# A minibinder against the loops of a Batrachochytrium dendrobatidis SCP domain protein

This site on the SCP domain-containing protein of Batrachochytrium dendrobatidis is built mostly from loops, where aromatic rings lie beside exposed backbone amides and carbonyls. A binder has to cover the rings while replacing the hydrogen bonds that the backbone makes with water.

Target sequence: MDILFQKRDNDPSQRNGCRRAFQPSPSSAASNTPSRTNSPSPPAPKPPPSNAADFSRRCLDRMNYYRRLHKRPDLIMTDTLIASAQDWASNCEWRHNFGGQNLYSGKDPSCIGAVDMWYDEIKLLRTNPVYVSSVFTFAGHFTQIVSPNSIYAGCAVGCKTVCNFSPPGNIVGSWMSY

Starting minibinder, 70 residues: MEEPIIARVRAYRAGRNEFAVVFVLSDGRTVEIRTRVRTDPIDKKKYLVFDVTVTNPDGTVEDYQGAVKL

This is the structural model for those sequences.
Amino acid sequence: MDILFQKRDNDPSQRNGCRRAFQPSPSSAASNTPSRTNSPSPPAPKPPPSNAADFSRRCLDRMNYYRRLHKRPDLIMTDTLIASAQDWASNCEWRHNFGGQNLYSGKDPSCIGAVDMWYDEIKLLRTNPVYVSSVFTFAGHFTQIVSPNSIYAGCAVGCKTVCNFSPPGNIVGSWMSY
Amino acid sequence: MEEPIIARVRAYRAGRNEFAVVFVLSDGRTVEIRTRVRTDPIDKKKYLVFDVTVTNPDGTVEDYQGAVKL
């Protein structure tokens, strides 16, 4: 098992890629019966497809700019990953629900800001190549963005910003040149 | 400057096919590694996914992911 707990604490800018007050479990008190099951269908009127696709496109354009600096093929956007990212972004819980996933919820919640904050973890790396298992606990958003393992991505914003990647980028036990 | 050491380790079942190990470090941080098997919806391959959550003494949380090909 790799040493996942060895963190260099000399650079405060790296601590809080995702600085969120952790809310206690929201399972509050006793449910009362809702008076009716008047569930409008989940709001299926198509989100303006341009809005969802435009946001995801901006995210991928920014990530692909960085990927080109590292001689990676562009990530390919897919509706499947946009949809999964959209479903999860609408959930306000702060946790992962996907195999390759970056989360963001900073004060400036644009996808450009999210991608730049994720990429900025490159400043914490000391060697090239890196052993992914040794760095993903403090640079794992960066290594996910530039991983040669990932081919597809899709992003969305709601309560949080979510990017889902396929295949997962941070393959434990591997080395990554960057 | 002194690197933190592991003060305690706990392991538990976090759900059906979901397992976790928690390390409590001497500097007050906790590191939780939660694992589960997932099938990727696009490449259809199975991965052991690792969610890593670092909780700092002030309550702030950092989280990352890794995977192992199966």

The binder's strand 5 runs past target Trp94, His96 and Phe136 and pairs with the backbone of target Asn170 and Val172. The loop after its strand 3 reaches a patch around target Leu81 and Tyr152. All structures and effects on binding here come from computation, not experiment. Each candidate is made from, and compared with, the reference, meaning the best design so far.

## Strand 5 and the loop after strand 3

The first candidate is Arg38Gln + Val61Lys + Gly66Ala. Binder Arg38, in strand 3, lies against target Phe98 and hydrogen-bonds to the Asn97 backbone. In strand 5, Val61 grazes target Cys18, and Gly66 grazes target Phe136, Asn170 and Val172. Computed binding goes up, and this becomes the reference. In a shifted pose, Gln38 keeps target Phe98 and bonds to the Gly99 backbone, Ala66 rests on target Phe136, and Lys61 has no lasting partner. Either the new hydrogen bond or the added methyl could be responsible.

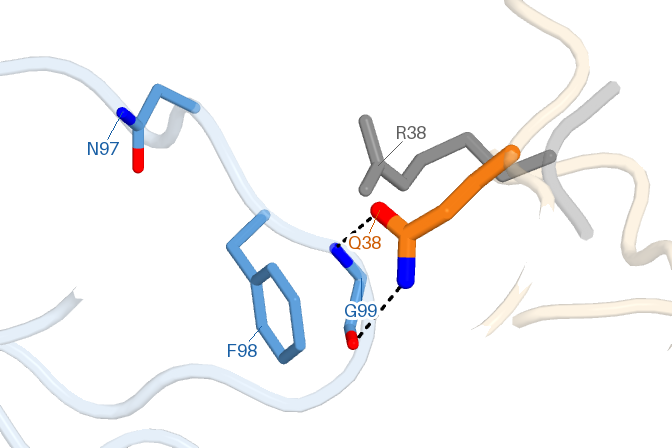
Binder Arg38Gln beside target Asn97, Phe98 and Gly99, with the old side chain gray, the new one orange and target residues blue. In every panel, a dashed line is a polar contact in that particular model; the text follows the consensus of the predictions, so the two can differ.

Ile42Asp + Thr60Ser + Ala67Arg changes both regions. Binder Ile42 sits among target Thr78, Leu81, Tyr152 and Ser166, Thr60 meets target Arg15, and Ala67 touches target Pro168 while making the backbone pairing. Computed binding goes down sharply. The complex cannot be placed reliably, so the new contacts are unknown. Burying a carboxylate in a largely nonpolar patch is a plausible cost, as is crowding the pairing with arginine.

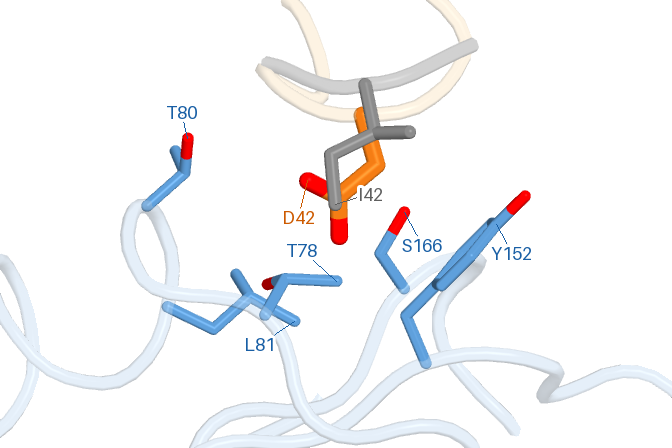
Binder Ile42Asp, laid onto the reference pose, near target Thr78, Leu81, Tyr152 and Ser166.

In Pro4Val + Tyr47Phe + Glu62Leu, binder Pro4 is a loop residue without a steady partner, Tyr47 in strand 4 covers target Pro168 and Ile171, and Glu62 in strand 5 touches target Lys7. Computed binding holds level, so the reference stays. The replacements keep the same partners, suggesting that the Tyr47 hydroxyl is dispensable.

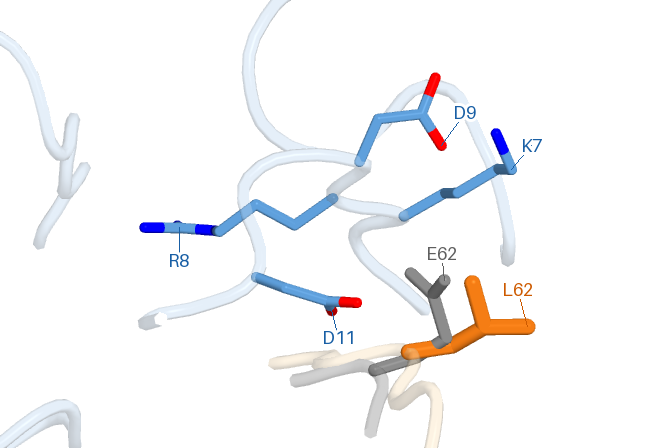
Binder Glu62Leu with target Lys7, Arg8, Asp9 and Asp11.

Next is Pro41Val + Tyr64Thr. Binder Pro41 leans from the loop onto target Phe98, while Tyr64 contacts target Phe136 and Thr137 and bonds to the Gln6 backbone. There is no real change in computed binding. Val41 adds target Thr80, and Thr64 keeps target Phe136 and bonds to the Thr137 backbone. Binder Val54 also reaches target Phe138, so small gains may offset the lost ring.

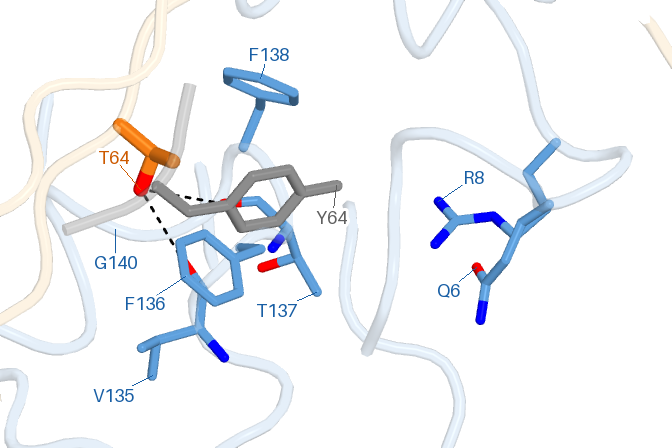
Binder Tyr64Thr among target Gln6, Phe136, Thr137 and Phe138.

Ala66Leu + Ala67Gly enlarges the binder side chain on target Phe136 and removes the methyl on target Pro168. Computed binding stays about where it was. Leu66 still meets that ring, and Gly67 loses the proline contact but remains paired with target Asn170 and Val172. Position 67 appears to work mainly through its backbone.

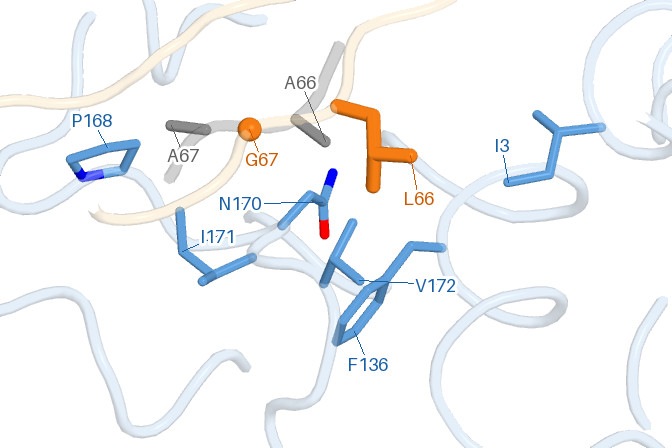
Binder Ala66Leu + Ala67Gly with target Phe136, Pro168, Asn170 and Val172.

In Ile33Asn + Asp40Thr + Ala66Lys, binder Ile33 in strand 3 has no stable target contact, Asp40 at that strand's end hydrogen-bonds to target Ser166, and Ala66 sits on target Phe136. The result is a large fall in computed binding. Thr40 only brushes target Ser166, and binder Ile42 comes away from target Leu81 and Ser166, although Lys66 reaches target Phe136 and Val172. Losing the aspartate may unseat the loop, but a polar residue at 33 or a charge at 66 could also cost something.

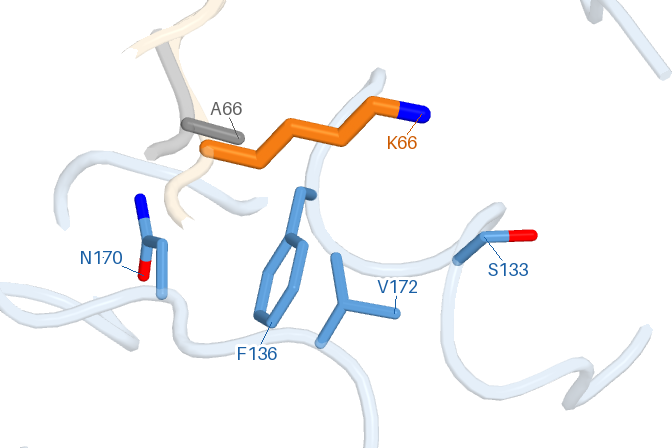
Binder Ala66Lys near target Ser133, Phe136, Asn170 and Val172.

## Across the binder's sheet

Arg29Leu + Lys61Pro replaces binder residues in strands 3 and 5 that lack steady target partners. Computed binding is essentially unchanged. Pro61 now lies against target Trp94, with no evident net benefit.

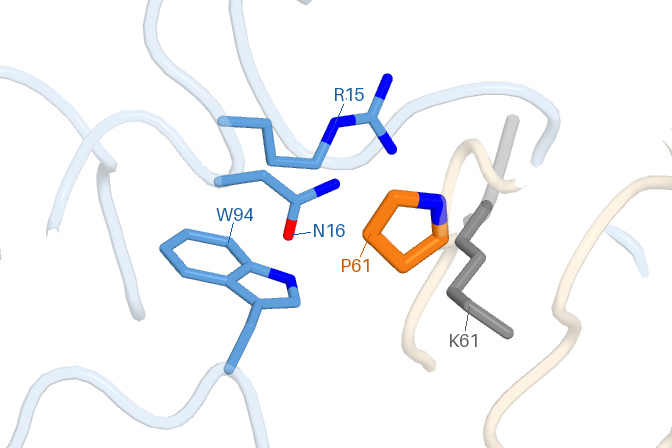
Binder Lys61Pro with target Arg15, Asn16 and Trp94.

Arg29Val + Tyr47Trp replaces the same unengaged arginine and widens the binder ring over target Pro168 and Ile171. Again computed binding is level. Trp47 keeps both partners, so this surface seems to accept tyrosine, phenylalanine or tryptophan about equally.

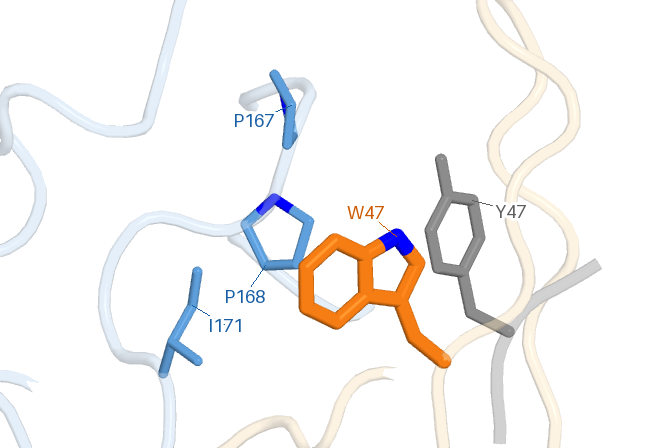
Binder Tyr47Trp beside target Pro167, Pro168 and Ile171.

Lys61Val + Gln65Glu restores the starting residue in place of the free lysine and puts a charge at binder Gln65, which contacts target Gly99 and bonds to the backbone of Phe98, Gly100 and Gln101. Computed binding hardly moves. Val61 skims target Arg20, and Glu65 retains target Gly99 and the bond to Gly100. Glutamate lacks the amide's hydrogen-bond donor, and the contacts do not explain why the lost bonds cost so little.

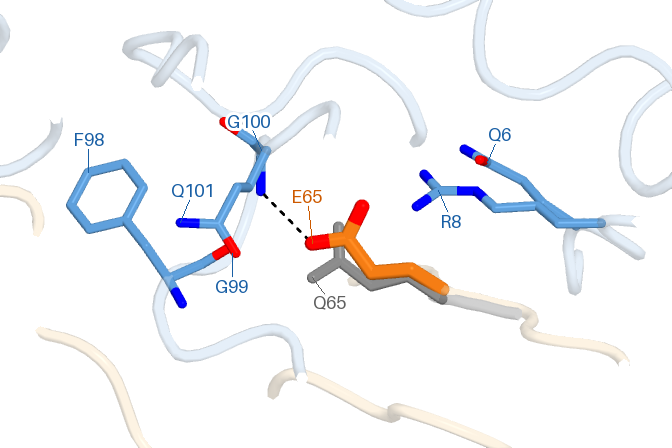
Binder Gln65Glu, with the old binder laid onto the new pose, near target Phe98, Gly99, Gly100 and Gln101.

Val31Leu + Glu62Tyr concerns the target's N-terminal end, where binder Val31 in strand 3 touches target Phe5 and binder Glu62 touches target Lys7. Computed binding remains much the same. Neither replacement holds a contact in the shifted pose, which suggests that the old ones contribute little here.

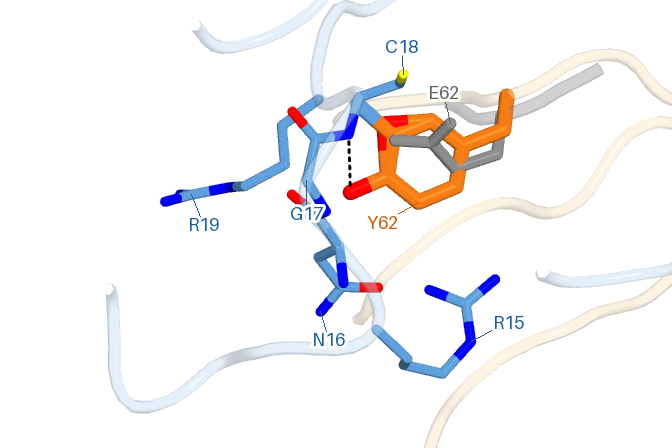
Binder Glu62Tyr, with the old binder laid onto the new pose, near target Arg15 through Arg19.

In Asp51Glu + Ala66Tyr, binder Asp51 in strand 4 just reaches target His96, and Ala66 rests on target Phe136. Computed binding goes down. Yet Glu51 now lies against target His96, and Tyr66 contacts target Phe136, Thr137 and Asn170, bonding to the Thr137 backbone. Added contacts do not explain a loss, though accommodating the bulky ring or desolvating the carboxylate might.

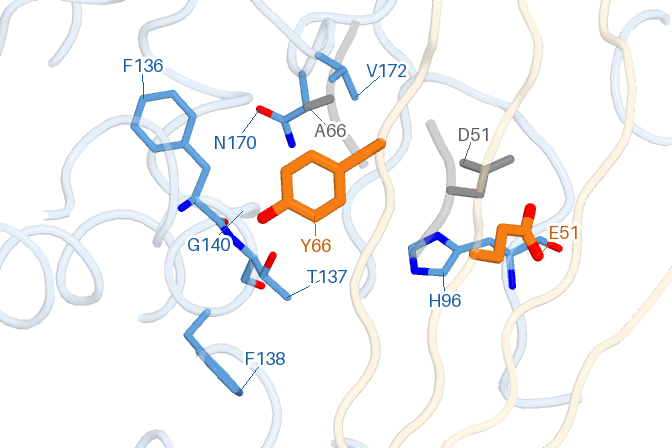
Binder Asp51Glu + Ala66Tyr with target His96, Phe136, Thr137 and Asn170.

Asn56Leu + Gln65Glu alters a binder strand 4 residue with no regular partner, along with the glutamine bonded to the target's Phe98 to Gln101 backbone. Computed binding is about the same. Leu56 stays unengaged, while Glu65 touches target His96 and Gly99 and bonds to Gly100. The full set of glutamine hydrogen bonds again looks unnecessary.

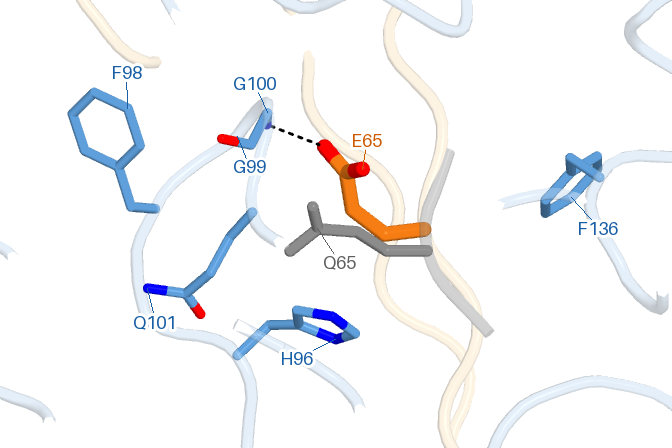
Binder Gln65Glu among target His96, Phe98, Gly99, Gly100 and Gln101.

With Thr53Val + Ala67Ser, the edits fall on binder Thr53, unengaged in strand 4, and Ala67, which touches target Pro168 and pairs with Asn170 and Val172. Computed binding goes up, and both edits enter the reference. Val53 lightly contacts target Trp94, Ser67 keeps the pairing, and binder Asp63 gains a hydrogen bond to target His141. Valine favors strands and may steady the sheet, while serine may suit a polar edge, but neither effect is isolated.

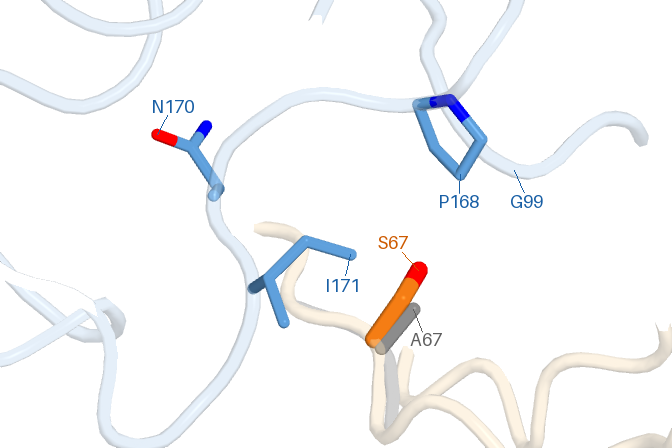
Binder Ala67Ser with target Gly99, Pro168, Asn170 and Ile171.

## Around target Leu81, Tyr152 and Ser166

Asp40Leu + Lys61Ala replaces the binder aspartate bonded to target Ser166 and shortens Lys61, which in this reference lies on target Trp94. Computed binding drops. Leu40 finds target Pro167, and Ala61 makes only glancing contacts. Binder Pro41 leaves target Phe98, and binder Ile42 leaves target Leu81 and Ser166. The resemblance to the Asp40Thr candidate suggests that the aspartate positions the loop, although neither replacement is tested alone.

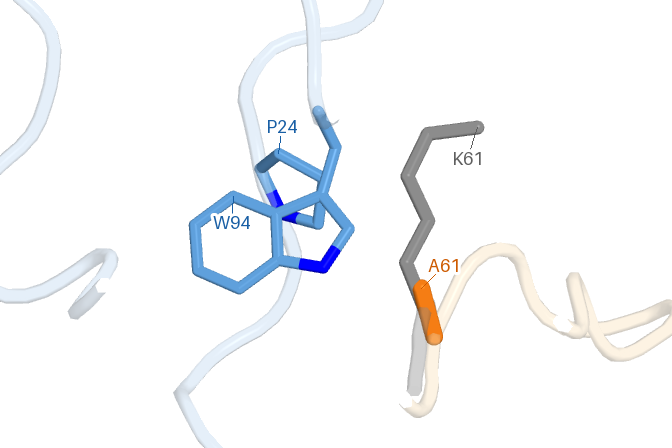
Binder Lys61Ala, with the old binder laid onto the new pose, near target Pro24 and Trp94.

In Ile42Phe + Val52Gly, binder Ile42 contacts target Leu81, Tyr152 and Ser166, and Val52 in strand 4 contacts target Phe136. Computed binding rises, making this the reference. Phe42 covers the same patch plus target Thr78, while Gly52 only grazes target Leu4 and Phe136. As the pose shifts, binder Phe23 and Leu25 meet target Phe5, and binder Arg29 bonds to its backbone. The ring probably fills the patch more fully, and removing the valine may make room for the target's N-terminal helix.

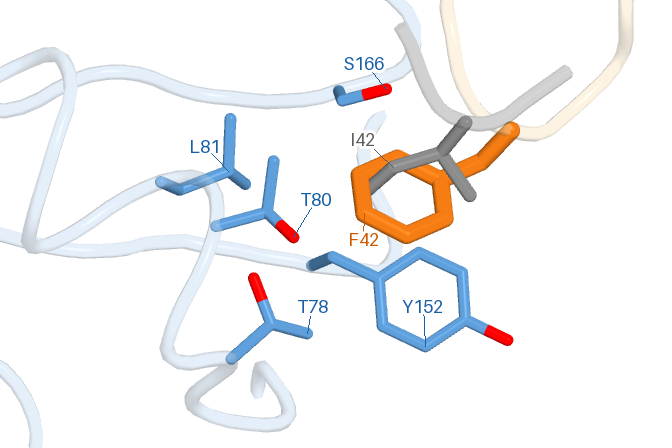
Binder Ile42Phe among target Thr78, Thr80, Leu81, Tyr152 and Ser166.

Arg29Lys + Phe42Val changes binder Arg29, now bonded to the backbone of target Phe5 and Gln6, and the binder ring spanning target Thr78, Leu81, Tyr152 and Ser166. Computed binding goes far down. Val42 keeps only target Tyr152 and Ser166, Lys29 holds nothing steadily, and binder Phe23, Leu25 and Val31 all lose target Phe5. Valine is probably too short for the patch. Arg29 was replaceable earlier, so any contribution from it likely depends on the newer pose.

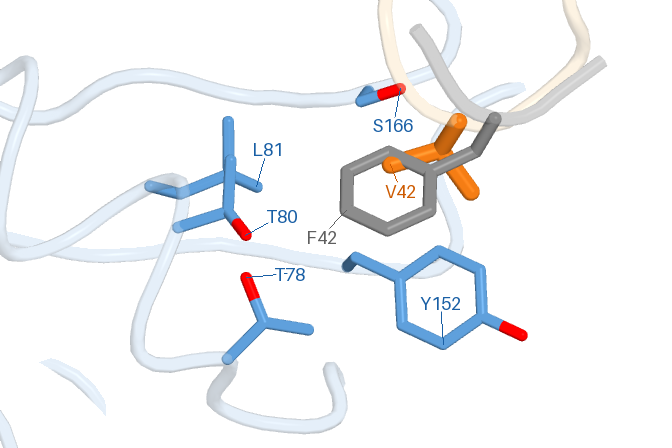
Binder Phe42Val among target Thr78, Thr80, Leu81, Tyr152 and Ser166.

## The whole interface

The best design carries Arg38Gln + Ile42Phe + Val52Gly + Thr53Val + Val61Lys + Gly66Ala + Ala67Ser. Its computed binding is far above that of the start, and its interface is predicted with confidence.

Final sequence: MEEPIIARVRAYRAGRNEFAVVFVLSDGRTVEIRTRVQTDPFDKKKYLVFDGVVTNPDGTKEDYQASVKL

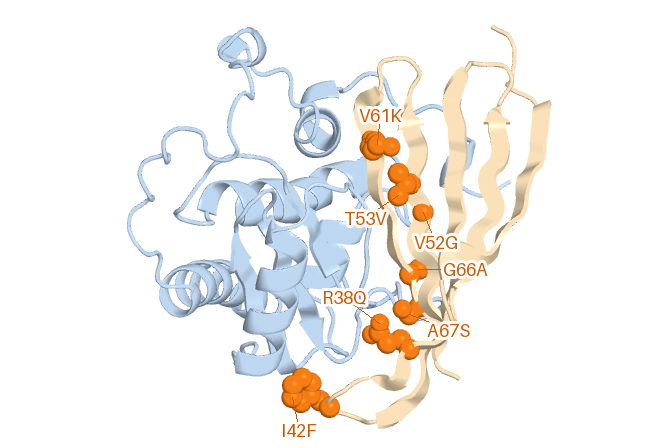
The final complex, with the target pale blue, the binder pale orange and side chains that differ from the start as orange spheres.

The predictions favor a large hydrophobic side chain at binder position 42, against target Leu81 and Tyr152, with binder Asp40 bonded to target Ser166. They accept any of the aromatic rings tried at 47, over target Pro168 and Ile171. In the best model, binder Gln38 and Gln65 hydrogen-bond to the backbone around target Gly99, binder Asp63 engages target His96 and His141, and nonpolar sheet residues, with binder Arg29 alongside, hold the target's N-terminal helix.

Along strand 5, the predictions favor alanine or leucine at 66, on target Phe136, and a small residue at 67 that preserves the backbone pairing. Allowing that every edit comes in combination, they argue against aspartate or valine at 42, replacing Asp40, lysine or tyrosine at 66, and arginine at 67.